# Substitutions in a minibinder against a Bacillaceae DUF3885 protein

The target was a DUF3885 domain-containing protein from Bacillaceae.

Target sequence: MLLDEYLDRNFPNLPICPPLFYNWNIGIRFELGDPKEENDIKYMERVYKRALTLFKSINDKNDEIYLVSYDDRLIKKRFKNKYKTKFFTSYLQDKNDKYRIQIHELPFQNLEEDEDNEWCTLRYTMKCKSKDLKISSLLKAYFNTNMAPIYFVNLNKGAIFHIYDDRGCDLIASKIESIKNIYITYKDWILDYDREKIDKVFKDK

Starting binder sequence: MRLRDFIDLSLVDRMFGSARHEGIRLAKYELDDGRFVLFVSTPDSAELHRFDTRSELNRFIDRNYPDFPGLR

Predicted structure:
């Protein structure tokens, strides 16, 4: 199933943009990095550990997922960034050459910030099975490079996991039951600011 | 005020996030040399902040602008 058909059916009227959690009614917002941690190494260790743990909890090895990334660029520069198009395929297990990155040029998502019409948005997508990703290596590279944030769209679970930066991530679902176990297991990782709203969604289900 | 009034856009690689909250706009940019810029604006003013790493940028935002959920 193509990504846009899947989203239209399972997440109708969802704007796929930050902040994903506030754009949908069934979701959880998790804290990755510790804002009080002054040691950069320890800070990033928690970021990696939590991001990897959540990814593996959401996605079973045989699930089909879309990796989706948006990259907002000056129109004059939109083709100079060919090396970022290989980022997703560099982290495939066993050199799976059947997976392809697709690139779509879209109108700039933040039109009110582009009075001179100088910006565009590039959407990078790759569909693969979860088991075919070197996910630990991908996440480490994501946080150590300047790649745009990644959406992981799970086509089997009806869930979207969005790592927006080292501070946190969003998990949304088409059905509460799809992510209820993750809510229960990782309650302590929920961002305190949104905890009451999130608890209201999940506590009676 | 616009980003081009504060920095040569030829130095900018991409914008990777923006949000508005209570009359303040924050926008995050990555430069071609791998450094980062936060552009902070209101109708009457603007500031440009520079950072060597993405973590430094994010910690600055968390410390100084904790009420910007659109940049999470």

All structures and changes in binding described here were computed, and none was measured.

Round 1. The binder substitutions p.Asp13Val, p.Met15Val and p.Arg54His decreased predicted affinity, so the starting design remained the current lead. In the first strand, Val13 lacked the aspartate's salt bridge to target Arg73, while the shorter Val15 still met target Phe108 and Trp119 but no longer reached Asn110. In the helix, His54 lost a hydrogen bond to the backbone of target Thr145. The binder also shifted on the target, further obscuring individual effects.

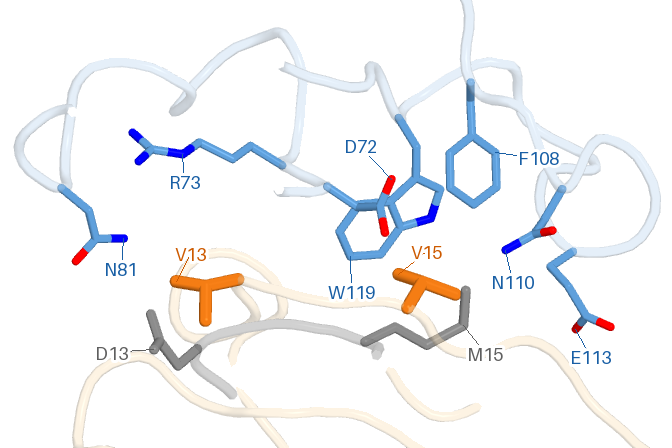
Binder p.Met15Val and p.Asp13Val near target Arg73, Phe108 and Trp119, with old side chains in gray, new ones in orange and target residues in blue. Each close-up shows one of several predicted models, with close polar atoms joined by dashes; only those that persist from model to model count as bonds in the text.

Round 2. Together, p.Arg25Leu, p.Asp62Glu and p.Arg72Pro were computed to be unfavorable and were discarded. Salt bridges disappeared between second-strand position 25 and target Glu113, and between helix position 62 and target Arg167. Because glutamate preserved the charge at 62, side-chain length probably mattered to that pairing. The terminal Pro72 lay against target Pro18, whereas arginine had contacted Tyr164 and Leu191.

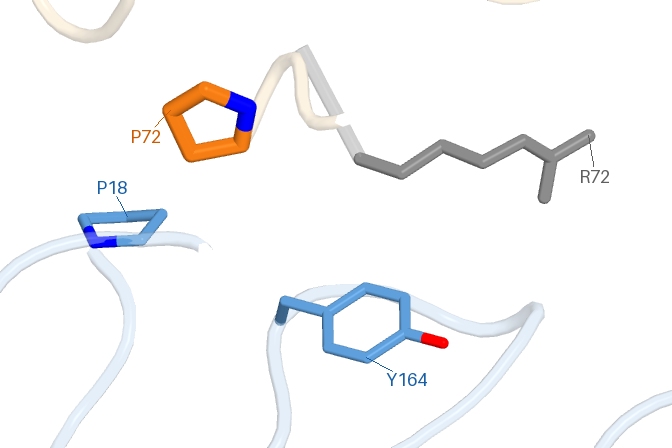
Binder p.Arg72Pro near target Pro18 and Tyr164, with the old binder superimposed on the new pose.

Round 3. A variant with p.Arg59Ser and p.Ile61Trp in the helix was predicted to bind worse and was not kept. Serine gave up the salt bridge to target Asp40, a plausible cost. Ile61 had only grazed target Arg167, and the bulkier tryptophan found no lasting partner on the target.

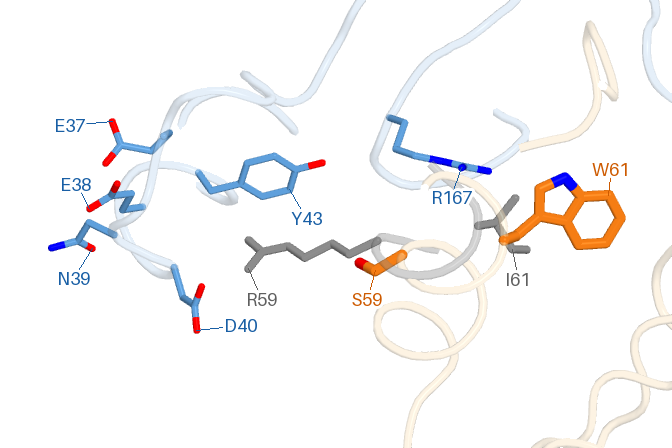
Binder p.Arg59Ser and p.Ile61Trp with target Asp40, Tyr43 and Arg167.

Round 4. The combination of p.Leu9Phe, p.Lys28Tyr and p.Asp32Gln was inferior by the score, leaving the current lead unchanged. Loop residue Phe9 retained contact with target Leu74 and added Glu118 and Lys77, while second-strand Tyr28 removed a positive charge from beside target Arg167. These apparent gains may have been outweighed by the loss of the salt bridge from binder loop residue Asp32 to target Lys77.

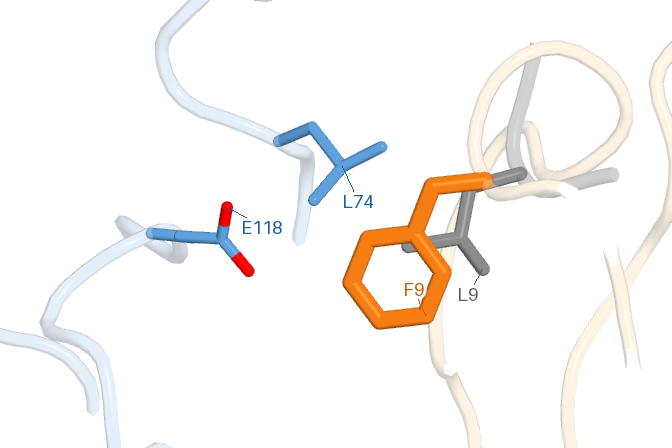
Binder p.Leu9Phe beside target Leu74 and Glu118.

Round 5. With p.Asp13Leu and p.Met15Phe, predicted affinity increased greatly, and this variant became the current lead. Phe15 preserved methionine's main-chain hydrogen bond with target Asp72 and its packing against Asp72, Phe108, Asn110 and Trp119, and also reached Glu113. A broad, rigid ring probably suited this partly aromatic surface better than a flexible chain. Leu13 exchanged the salt bridge to target Arg73 for packing against Arg73 and Lys77, and binder Arg14 gained a salt bridge to target Asp71.

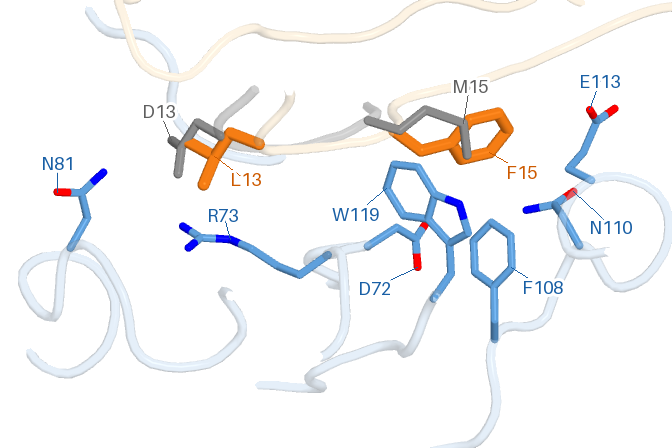
Binder p.Met15Phe and p.Asp13Leu among target Asp72, Arg73, Phe108, Glu113 and Trp119.

Round 6. The substitutions p.Ser41Arg, p.Ser55Arg and p.Pro69Ile were predicted to be beneficial and were carried forward. In the third strand, Arg41 formed a salt bridge to target Glu113 where serine had made no stable contact. In the helix, Arg55 replaced a hydrogen bond to target Asp166 with a salt bridge to Asp40 and packing against Tyr43 and Asp166. Loop residue Ile69 kept only target Tyr193 among proline's partners. Long cationic side chains reaching acidic residues offered a likely explanation, although no substitution was tested alone.

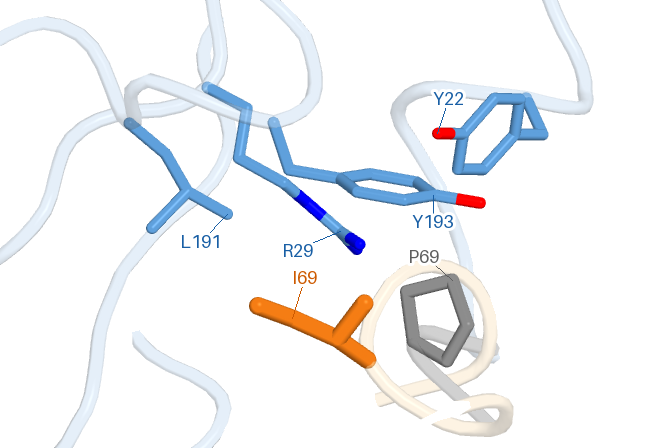
Binder p.Pro69Ile near target Tyr22, Arg29, Leu191 and Tyr193.

Round 7. In the second strand, p.Ala27Tyr and p.Tyr29Asn were computed to be strongly unfavorable and were dropped. Tyr27 gained a hydrogen bond and packing with target Glu113, which alanine had scarcely reached. Asn29, however, lost most of the tyrosine's contact with target Trp119, suggesting that covering this tryptophan mattered more than the added polar contact.

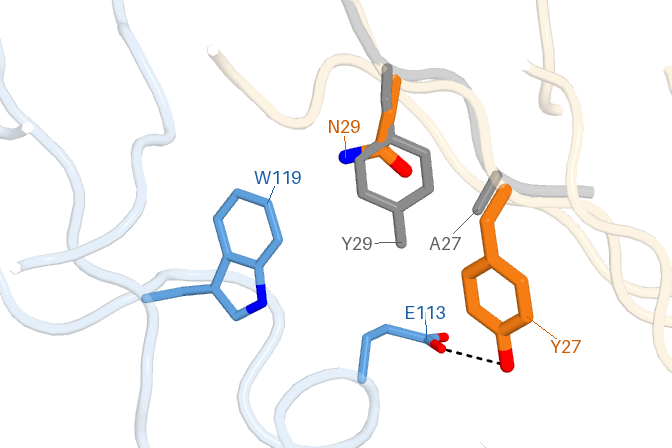
Binder p.Ala27Tyr and p.Tyr29Asn beside target Glu113 and Trp119.

Round 8. Introducing p.Leu11Tyr and p.Asn58Lys sharply decreased predicted affinity, and the current lead stood. Loop position 11 made only marginal contact with target Lys77 in either form. Helix residue Asn58 had hydrogen-bonded to target Asp165 and Arg167, whereas lysine formed a salt bridge to Asp166 instead. A neutral amide, able to donate and accept hydrogen bonds, may have better suited this patch of mixed charge.

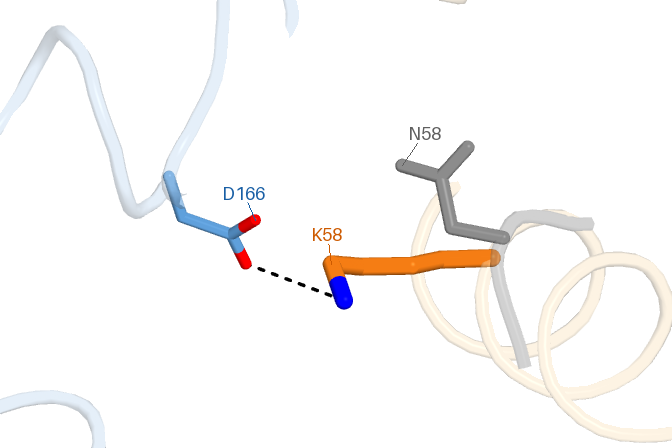
Binder p.Asn58Lys near target Asp166, with the old binder superimposed on the new pose.

Round 9. The variant carrying p.Arg54Asn, p.Arg59Gly and p.Arg72Gln was predicted to bind far worse and was set aside. As in round 3, position 59 lost its salt bridge to target Asp40, and glycine may also have destabilized the helix. Gln72 left target Arg29, Tyr164 and Arg167 for Pro18. Position 54 had little contact to lose.

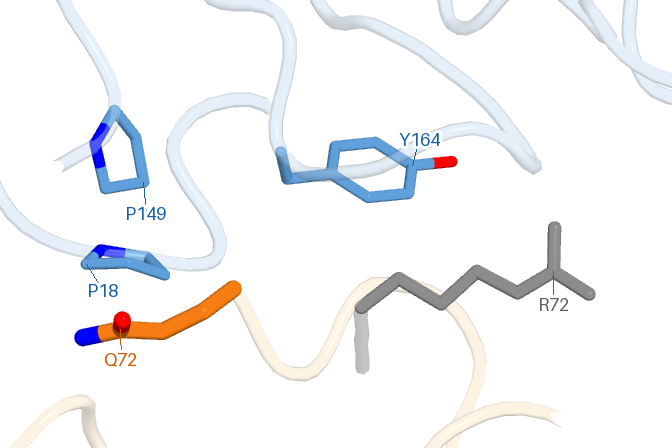
Binder p.Arg72Gln with target Pro18, Pro149 and Tyr164, the old binder overlaid on the new pose.

Round 10. Combined, p.Phe15Leu, p.Arg41Met and p.Gly70Tyr were predicted to be deleterious and were not retained. Leu15 still rested against target Phe108 and Trp119 but lost packing with Asp72, Asn110 and Glu113. Uncharged Met41 could not maintain the salt bridge to target Glu113. New packing between loop residue Tyr70 and target Tyr193 apparently did not compensate.

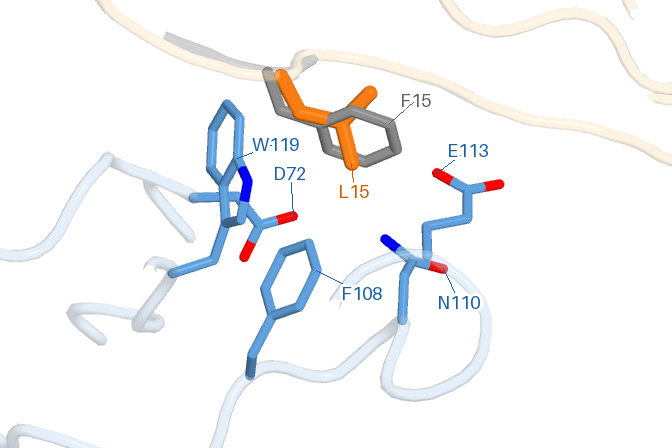
Binder p.Phe15Leu among target Asp72, Phe108, Asn110, Glu113 and Trp119.

Round 11. The pair p.Val12Ile and p.Arg41Gln was inferior by the score, so the current lead was kept. Loop residue Ile12 preserved the backbone hydrogen bond to target Lys77 but lost valine's contact with Trp119. Gln41 lost the salt bridge to target Glu113, which, together with round 10, suggested a preference for positive charge there.

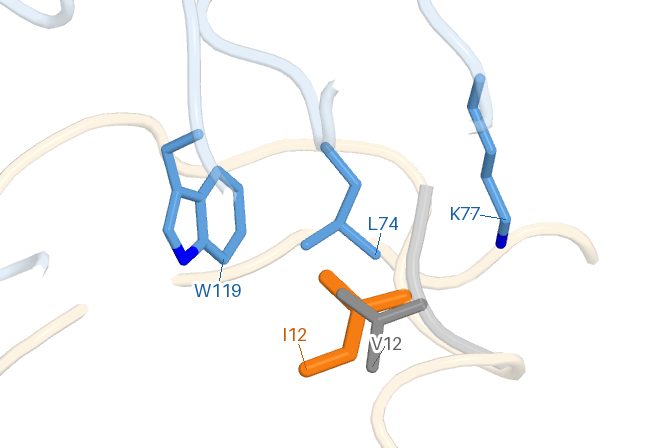
Binder p.Val12Ile near target Leu74, Lys77 and Trp119.

Round 12. The substitutions p.Leu9Met and p.Leu13Asp were predicted to be about neutral and were not adopted. Position 9 stayed at the fringe of the interface, while Asp13 traded packing against target Lys77 for its original salt bridge to Arg73. Since this reversal appeared to cost little, Phe15 was probably the main source of the gain in round 5.

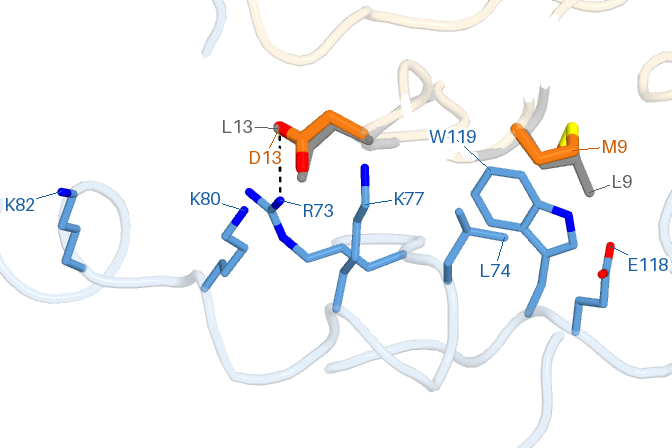
Binder p.Leu13Asp and p.Leu9Met with target Arg73, Leu74, Lys77 and Glu118.

Round 13. With p.Phe15Thr and p.Asn58Asp, predicted affinity decreased greatly, and neither was kept. The small Thr15 held the main-chain bond to target Asp72 but packed against only Phe108 and Trp119. Asp58 lost asparagine's hydrogen bonds and placed a negative charge beside target Asp165. Both changes plausibly contributed, consistent with earlier replacements at these positions.

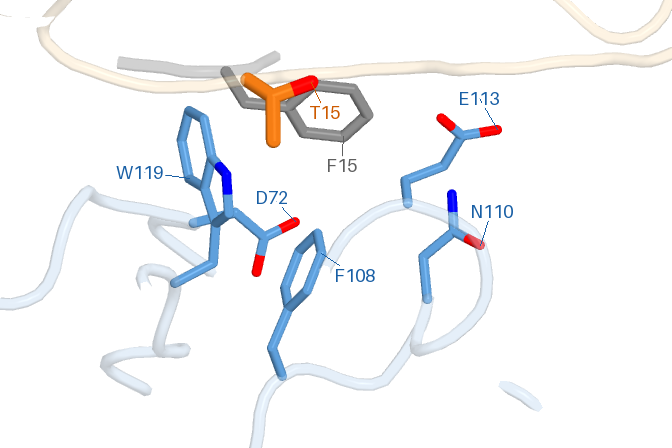
Binder p.Phe15Thr among target Asp72, Phe108, Asn110, Glu113 and Trp119.

Round 14. Together, p.Val12Ile and p.Glu30Leu were computed to be favorable and entered the current lead. Second-strand Leu30 gave up a salt bridge to target Lys82 and a hydrogen bond to Asn146 but still packed against Asn146. Ile12 behaved as in round 11. Elsewhere, binder Arg55 gained a hydrogen bond to the backbone of target Glu37, and binder Asn58 gained one to target Asp166. Contacts at the substituted positions did not explain the improvement, although leucine may have avoided the cost of stripping water from a carboxylate.

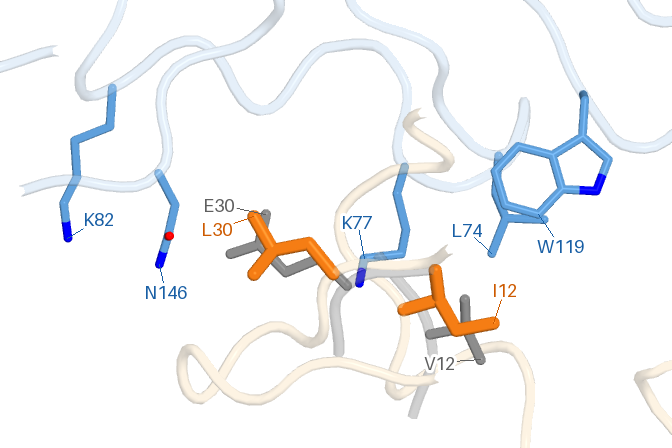
Binder p.Val12Ile and p.Glu30Leu with target Lys77, Lys82, Trp119 and Asn146.

Round 15. The set p.Leu13Ile, p.Arg25Pro and p.Leu30Met was predicted to be strongly deleterious and was rejected. Ile13 packed against target Arg73, which leucine had only brushed, and Met30 kept the contact with target Asn146. Pro25 lost both the salt bridge to target Glu113 and a hydrogen bond to the Glu112 backbone. Lacking an amide hydrogen, proline may also have disrupted the binder's second strand.

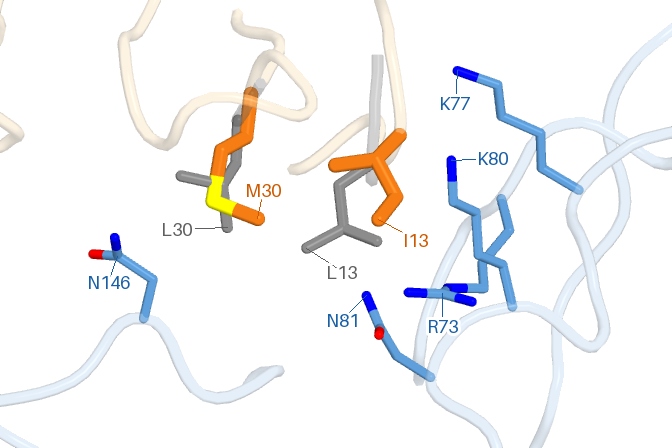
Binder p.Leu13Ile and p.Leu30Met near target Arg73, Lys77 and Asn146.

The best design overall came from round 14 and was predicted to bind far better than the starting binder, with a confidently modelled interface. It carried p.Val12Ile, p.Asp13Leu, p.Met15Phe, p.Glu30Leu, p.Ser41Arg, p.Ser55Arg and p.Pro69Ile.

Final binder sequence: MRLRDFIDLSLILRFFGSARHEGIRLAKYLLDDGRFVLFVRTPDSAELHRFDTRRELNRFIDRNYPDFIGLR

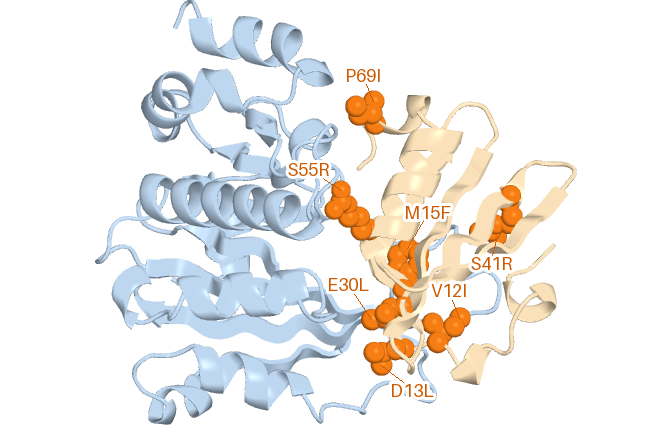
The final complex, with the target in pale blue, the binder in pale orange and side chains that differ from the start as orange spheres.

Because substitutions were made in groups, the preferences at single positions remained inferences. The predictions favored aromatic binder residues around target Trp119: above all phenylalanine at 15, which also met target Phe108 and paired with the Asp72 backbone, and tyrosine at 29. They favored arginines at binder positions 25 and 41 facing target Glu113, at 55 and 59 facing target Asp40, and at 72 against target Tyr164. The better designs also kept binder Asp32 opposite target Lys77, binder Asp62 opposite target Arg167, and a neutral asparagine at 58 beside target Asp165 to Arg167. Leucine at 30, against target Asn146, was favored in combination with isoleucine at 12, while position 13 tolerated leucine or aspartate. The predictions disfavored variants with smaller side chains at 15 or 29, either charge at 58, loss of the salt bridges to target Glu113 or Asp40, proline at strand position 25, or glycine at helix position 59.